Scientist: The binder covers a patch of strands, loops and short helices on a CheW-like domain-containing protein from Eubacteriales.

The target is: MSMEEQKFVIFQLADQRYGMHLMRVNGIEQDYHVIPVPNAPEGISGIINLRGIVIPVYSLRERFGMNPRIDNPGKSLLVTNSHGTLLAYEVDAVEEIEEVSKECINPMPSVASNEETSFMEWVLHIGNDIVIAINVDKVLSEDAKQLVDQLIEENQ

The starting minibinder is: GEIEELIEEFSKGDLKKVESLLSKPERKVFKAFLPFARILLKKGKTREVLEELAIIFEAFLKIYQIFFNQ

Backbone model:
């Protein structure tokens, strides 16, 4: 994909803004019911049935090392596509779509990237703010991806 | 140094002290840095983790300076 400007969905976790590429987002859901599953992998809170499709729900708060949210106000799902696999990321709120020029998109400094943080791949400059953008393909570990695939298959 | 002191105060949860050590632009950088601190401090509050976080925060300060060097 040509990189002169890129579009990001901006979302909130703990009153801070983050981004992910718009092209990875299939939809945004705000009125949903998470069905708990026994022995769910770490970070997976359950599944939703979205128009007949079973989609696992993953807590981005947990992925970012944040405390879980105690109440249920205003949260949303970002339904994403990672090479044909659908996964719903639960966030505190979805704000807007931002067009970000190439000059305002930096790769994460290599010193900041390790196994546990590599999903935070870009640093965006939007106005006077720094916004971390995540790579949807890197949020789950390989082990978690296998468990997610199994969870989807078992609940079809 | 001064960055390591900042990280140590954050690890203790003294957010007022952390804020007092930062200028207004530096507070924006620190907020973007916070996920790294939260994730890596789960490994334990060791010297190695604190030093790693200091290096990361310094890298974020450099990125900010590049964009606001006008």
């Amino acid at each position: 994909m040509s990189m002169e400007e890129q579009k990001f969905v901006i979302f909130q976790l703990a009153d801070q803004r983050y981004g992910m590429h718009l092209m990875r987002v299939n939809g945004i859901e705000q009125d949903y019911h998470v069905i708990p599953v026994p022995n769910a992998p770490e970070g997976i809170s359950g599944i939703i049935n979205l128009r007949g499709i079973v989609i696992p729900v993953y807590s981005l708060r947990e992925r970012f090392g944040m405390n879980p949210r105690i109440d249920n106000p205003g949260k949303s799902l970002l339904v994403t596509n990672s090479h044909g696999t659908l996964l719903a990321y639960e966030v505190d709120a979805v704000e807007e779509i931002e067009e970000v020029s190439k000059e305002c998109i930096n790769p994460m400094p290599s010193v900041a990237s390790n196994e546990e943080t590599s999903f935070m791949e870009w640093v965006l400059h939007i106005g006077n703010d720094i916004v971390i953008a995540i790579n949807v393909d890197k949020v789950l570990s390989e082990d978690a991806k296998q468990l997610v695939d199994q969870l989807i298959e078992e609940n079809q | 140094g001064e960055i390591e002191e900042l990280i140590e105060e954050f690890s203790k949860g003294d957010l007022k002290k952390v804020e007092s050590l930062l200028s207004k632009p530096e507070r924006k950088v620190f907020k973007a840095f916070l996920p790294f601190a939260r994730i890596l401090l789960k490994k334990g509050k060791t010297r190695e983790v604190l030093e790693e976080l200091a290096i990361i925060f310094e890298a974020f300060l450099k990125i900010y300076q590049i964009f606001f060097n006008q």

Colleague: Binder helices 3 and 4 lie across that patch. All structures and outcomes here are computed predictions, untested by experiment.

Scientist: Does Phe36Met+Lys43Tyr+Ile56Val+Phe67Tyr reduce the binder's affinity?

Colleague: Yes, predicted affinity falls sharply. Binder Phe36 originally nestles among target Met108, Ala112, Thr117 and Met120, while binder Lys43 pairs with target Glu116. The mutant has no reliable placement, so the cause is unclear.

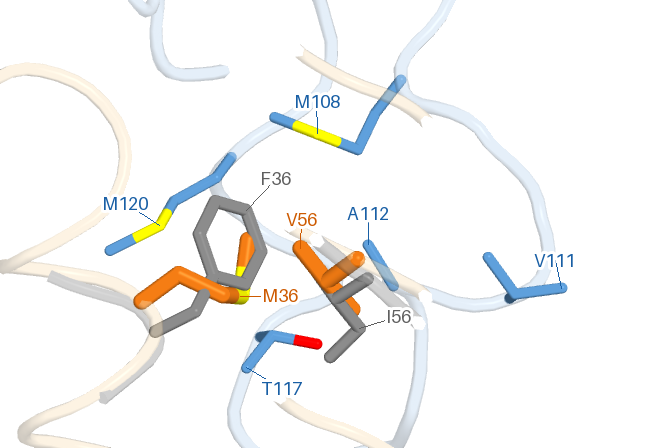
Phe36Met+Ile56Val near target Met108 and Ala112, with old side chains gray, new ones orange and target residues blue. In every panel, a dashed line is a polar contact in that particular model; the discussion ignores those that don't recur across predictions.

Scientist: Is Ala32Ser+Ile56Lys+Phe67Leu likely to make the binder stickier?

Colleague: No, it is predicted to be far less sticky, with no dependable pose. Binder Ala32 originally meets target Ile130 and Ile132, and binder Ile56 meets target Ala112. Those nonpolar partners may suit a hydroxyl or charge poorly.

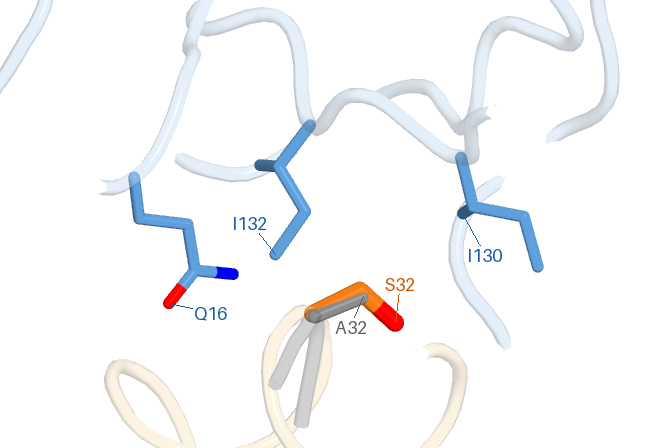
Ala32Ser near target Ile130 and Ile132.

Scientist: Does Lys31Tyr+Phe36Tyr+Arg38Asp bind more tightly than the starting design?

Colleague: No, modelled binding is much weaker, and the pose is uncertain. The swaps alter the neighbor of target Gln16, add a hydroxyl near target Met108 and reverse a charge beside target Met66.

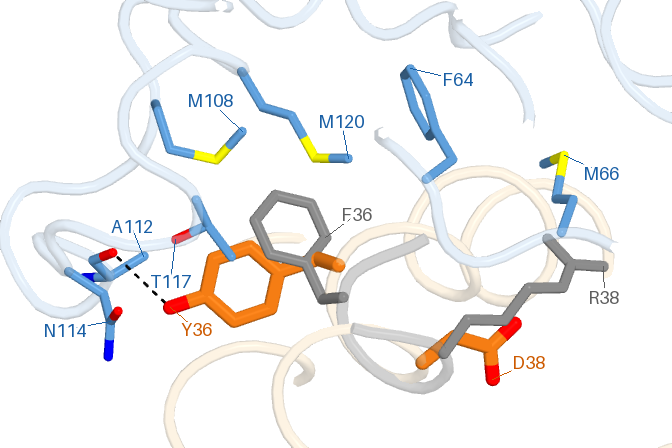
Phe36Tyr+Arg38Asp near target Met66, Met108 and Met120.

Scientist: Leu40Ile+Tyr64Arg+Phe67Ile would impair recognition. True?

Colleague: True, predicted recognition suffers badly, leaving no trustworthy pose. Helix 4 gives up the rings that cover target Ile130 and His125, which may cost it packing.

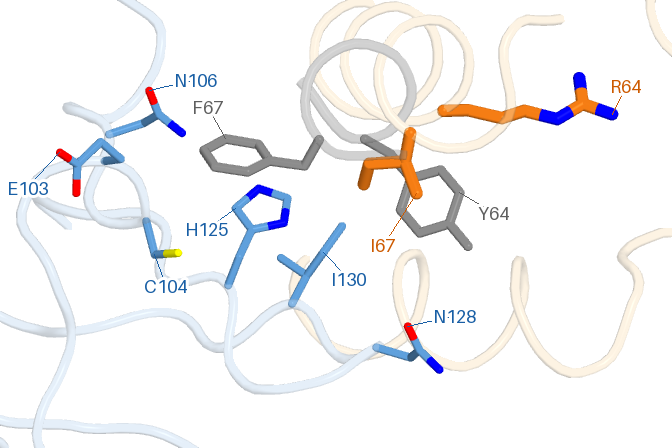
Phe67Ile+Tyr64Arg, laid onto the earlier pose, near target His125 and Ile130.

Scientist: Does Pro35Ile+Lys42Leu+Ile63Leu+Phe67Tyr reduce affinity?

Colleague: Yes, computed affinity decreases. Binder Ile35 keeps proline's partners, but binder Leu63 trades target Pro109 for Asn106, and binder Tyr67 loses target Glu103 and Asn106. Contact with target Gly65 also thins, so several losses may add up.

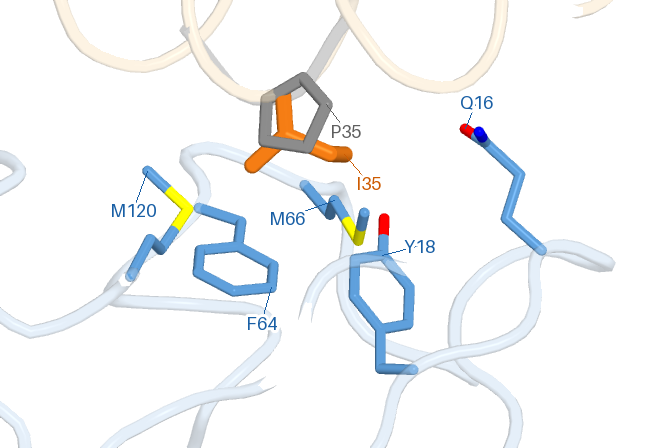
Pro35Ile near target Tyr18, Phe64 and Met120.

Scientist: Is Leu34Tyr+Pro35Met+Phe36Lys+Ala59Trp likely to be stickier?

Colleague: No, far less sticky by prediction, and it cannot be placed reliably. Lysine may bury a charge among the target's methionines, and tryptophan may crowd target Pro109, where alanine fits.

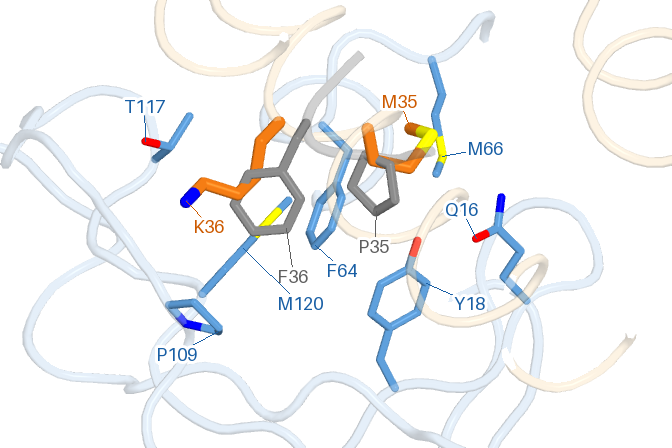
Phe36Lys+Pro35Met near target Tyr18, Phe64 and Met120.

Scientist: Does Lys42Arg bind more tightly?

Colleague: No, predicted binding is essentially unchanged, so lysine stays. It rests against target Gly65, whereas arginine only brushes target Glu62, Arg63 and Gly65. This rim position seems to accept either positive side chain.

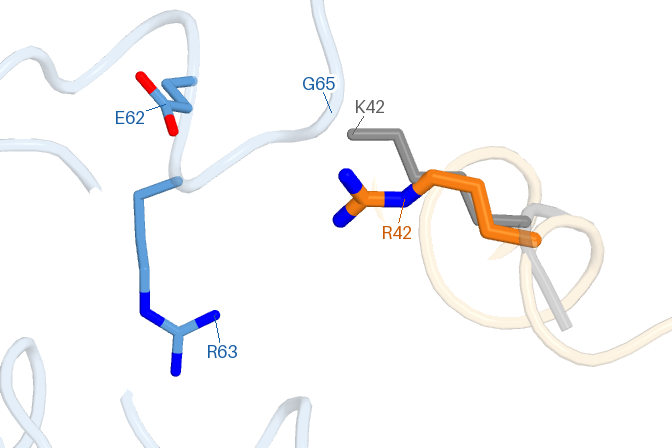
Lys42Arg near target Glu62, Arg63 and Gly65.

Scientist: Val18Ala+Leu34Ala+Phe36Ile+Ile56Ala would impair recognition. True?

Colleague: True, modelled recognition is impaired. Binder Ile36 trades target Thr117 for Ile132, and binder Ala56 still reaches target Ala112. Elsewhere, helix 3 loses contacts with target Gly65, Met66 and Met120, perhaps because smaller side chains change its seating.

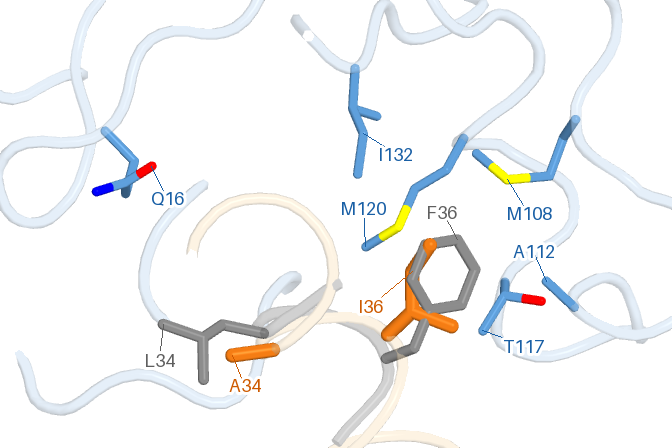
Phe36Ile+Leu34Ala near target Gln16, Met108 and Ile132.

Scientist: Does Lys28Tyr+Phe36Leu+Ile56Tyr+Phe67Gln reduce affinity?

Colleague: Yes, predicted affinity falls greatly, and the placement is doubtful. Tyrosine cannot reproduce the salt bridge from binder Lys28 to target Asp129, but three packing residues change too, so no single swap takes the blame.

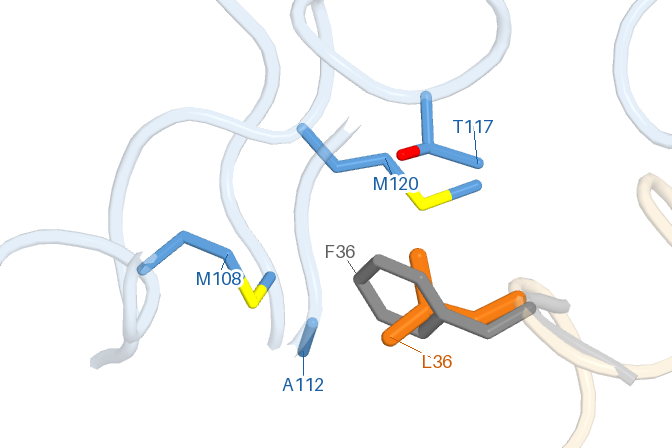
Phe36Leu near target Met108, Ala112, Thr117 and Met120.

Scientist: Is Ile56Ala alone likely to make the binder stickier?

Colleague: No, it is expected to be far less sticky. Alanine loses target Ala112 and only grazes Val111, while binder Arg38 and Lys42 lose their packing. Isoleucine's shape may help seat both helices, though the contacts don't settle why the earlier mutant containing this swap suffers less.

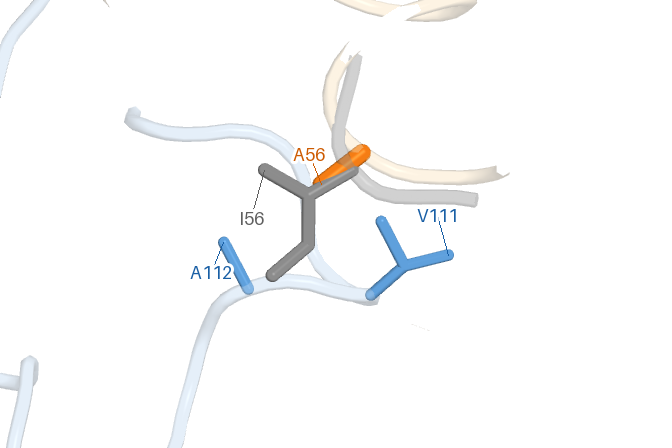
Ile56Ala near target Val111 and Ala112.

Scientist: Does Phe67Trp bind more tightly than the starting design?

Colleague: Yes, modelled binding is tighter, making this the best design so far. Near the end of helix 4, tryptophan keeps target Asn106 and His125 and trades Glu103 and Cys104 for Val123 and Leu124. Its broader ring may cover that strand better, outweighing the salt bridge that binder Lys28 loses.

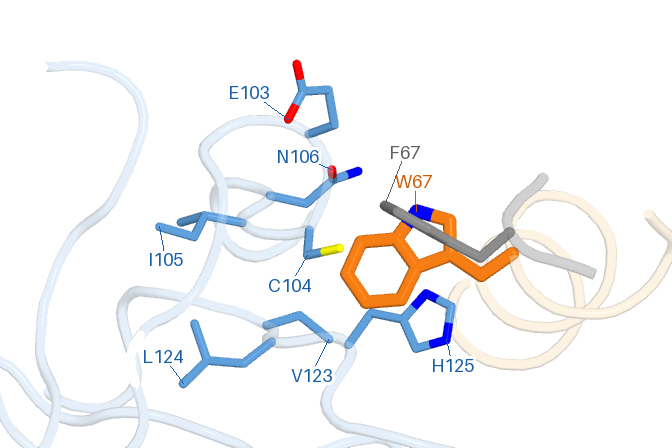
Phe67Trp near target Asn106, Val123, Leu124 and His125.

Scientist: On that design, Lys42Tyr+Trp67Phe+Phe68Tyr would impair recognition. True?

Colleague: True, predicted recognition worsens. Binder Phe67 gives up target Asn106, Val123 and Leu124, and binder Tyr42 finds no lasting partner. A new hydrogen bond from binder Tyr68 to the backbone of target Gly127 apparently cannot compensate.

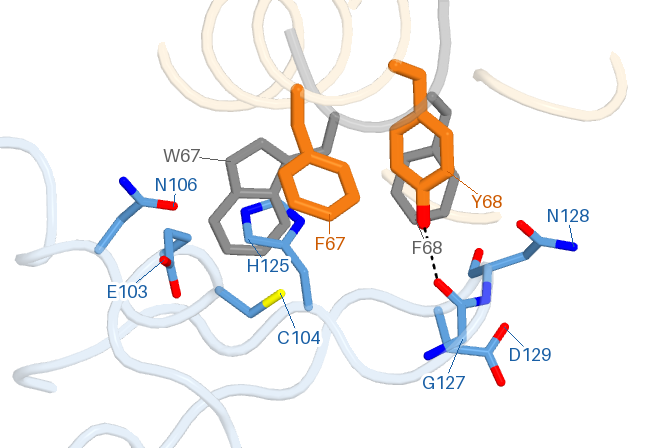
Trp67Phe+Phe68Tyr near target His125, Gly127 and Asn128.

Scientist: Does Val29Glu+Phe36Tyr+Glu52Gln reduce affinity?

Colleague: Yes, computed affinity drops steeply. Binder Tyr36 keeps phenylalanine's partners, but its hydroxyl may be costly to bury. Binder Gln52 lacks glutamate's hydrogen bond to target Asn114, and binder Glu29 puts a charge where valine skims target Ile130. Any of these could contribute.

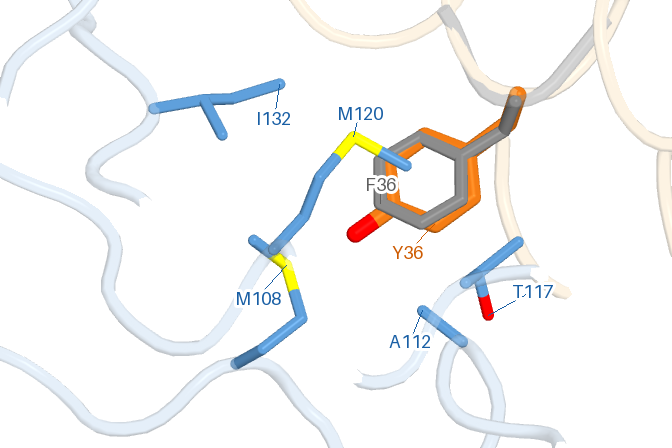
Phe36Tyr near target Met108, Ala112, Thr117 and Met120.

Scientist: Is Lys31Tyr+Pro35Val+Lys42Leu+Phe68Asn likely to be stickier?

Colleague: No, much less sticky by prediction. Binder Tyr31 loses a backbone hydrogen bond to target Gln16, binder Val35 leaves target Phe64 and Met120, and binder Asn68 leaves target His125 and Asn128. Both helices seem to loosen.

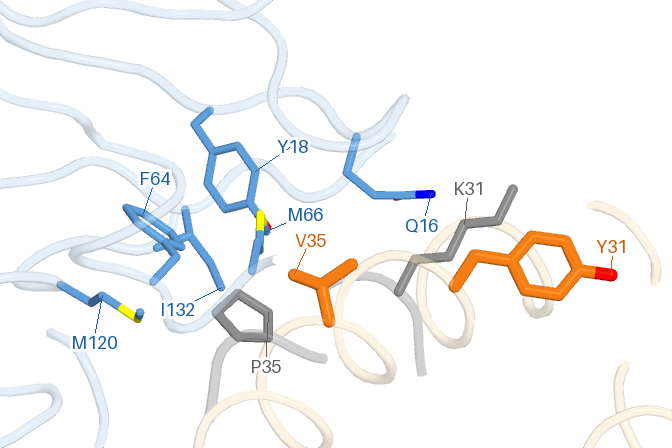
Pro35Val+Lys31Tyr near target Gln16, Tyr18 and Phe64.

Scientist: Does Phe36Ile+Leu40Trp+Phe60Leu+Phe68Ile bind more tightly than the best design so far?

Colleague: Yes, predicted binding is tighter, and all four swaps carry forward. Binder Trp40 lies against target Ala112, Asn114 and Thr117, where leucine only grazes the last two. The other three positions shed contacts, with binder Ile36 keeping just target Met108, while binder Lys28 regains its salt bridge. Smaller side chains may let tryptophan settle against the target loop, but no mutant isolates that effect.

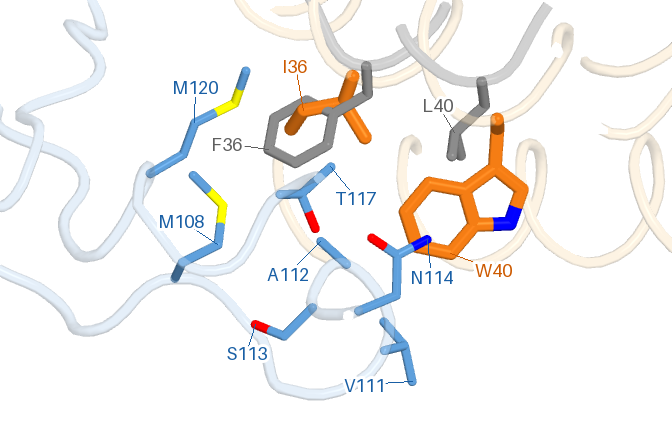
Phe36Ile+Leu40Trp near target Met108, Ala112, Asn114 and Thr117.

Scientist: Adding Glu9Ala+Leu15Glu+Pro35Ala would impair recognition. True?

Colleague: Not true; modelled recognition improves, and these swaps are kept. Binder Ala35 holds target Tyr18 but loses Phe64, while binder Ala32 gains target Ile132 and binder Arg38 regains target Met66. Alanine may make helix 3 more regular without adding bulk. Binder positions 9 and 15 make no lasting contact, so any contribution from them is probably indirect.

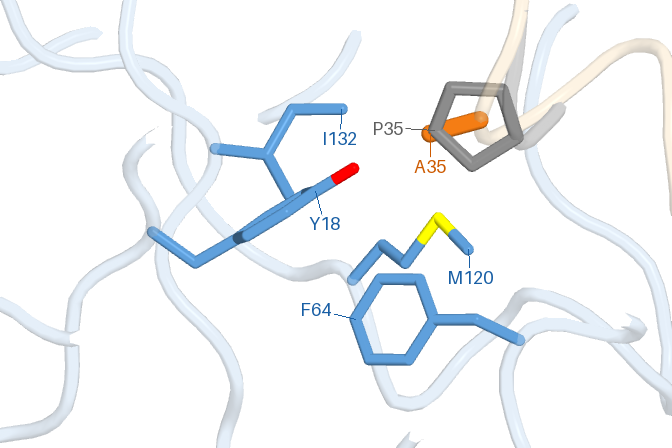
Pro35Ala near target Tyr18 and Phe64.

Scientist: Does Ala32Leu+Ala35Trp+Ala59Trp+Tyr64Phe reduce affinity?

Colleague: Yes, predicted affinity plunges, and no convincing pose emerges. The three alanines sit against target Ile130, Ile132, Tyr18 and Pro109, where larger replacements may clash. Phenylalanine also lacks the hydroxyl that presumably bonds binder Tyr64 to the backbone of target Asn128.

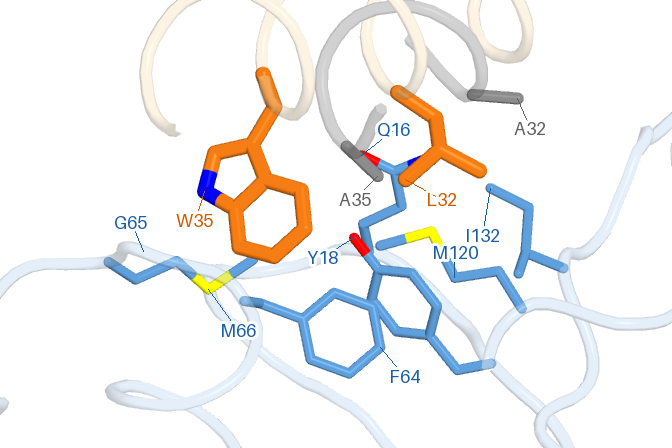
Ala35Trp+Ala32Leu, laid onto the earlier pose, near target Tyr18, Phe64 and Ile132.

Scientist: Is Ala35Asp+Leu60Val+Tyr64Pro likely to be stickier?

Colleague: No, it is computed to be far less sticky, with an uncertain placement. Aspartate brings a charge beside target Tyr18, and valine shortens the reach toward target Pro109. Proline removes the ring covering target Ile130 and may distort helix 4.

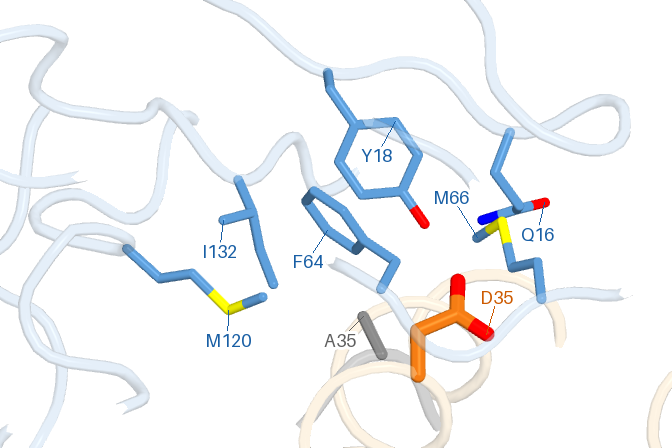
Ala35Asp near target Tyr18, Phe64 and Met120.

Scientist: Which design is best overall?

Colleague: The one carrying Glu9Ala+Leu15Glu+Pro35Ala+Phe36Ile+Leu40Trp+Phe60Leu+Phe67Trp+Phe68Ile, which is predicted to bind far better than the start.

Its sequence is: GEIEELIEAFSKGDEKKVESLLSKPERKVFKAFLAIARIWLKKGKTREVLEELAIIFEALLKIYQIWINQ

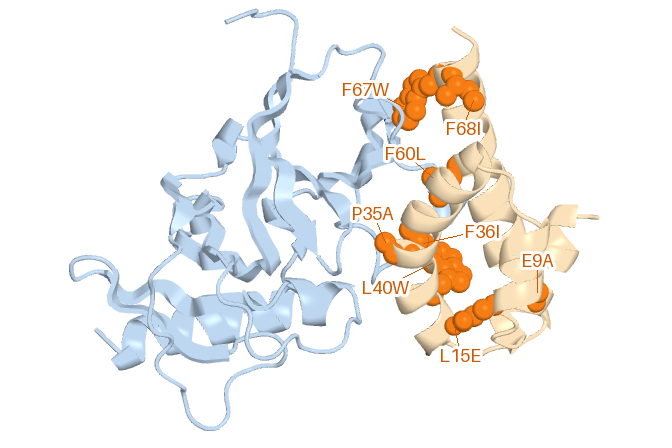
The final complex, with the target pale blue, the binder pale orange and side chains that differ from the start as orange spheres.

Scientist: What does this target want from a binder?

Colleague: The predictions favor a nonpolar middle flanked by large rings. Binder Ile36, Ile55, Ile56, Leu60 and Ile63 cover the target stretch from Met108 to Ala112, and binder Ile39 meets target Phe64 and Phe119. Binder Trp40 lies on the loop around target Asn114, while binder Trp67, the only gain shown by a lone swap, covers target Val123 to His125.

They also favor small alanines at binder positions 32, 35 and 59, along with polar links from binder Lys28, Lys31 and Tyr64 to target Asp129, Gln16 and Asn128, respectively. They argue against shrinking binder Ile56 to alanine. Less certainly, since those swaps come in groups, they disfavor enlarging the alanines, putting charges or hydroxyls in the nonpolar middle, and placing proline within the contact helices.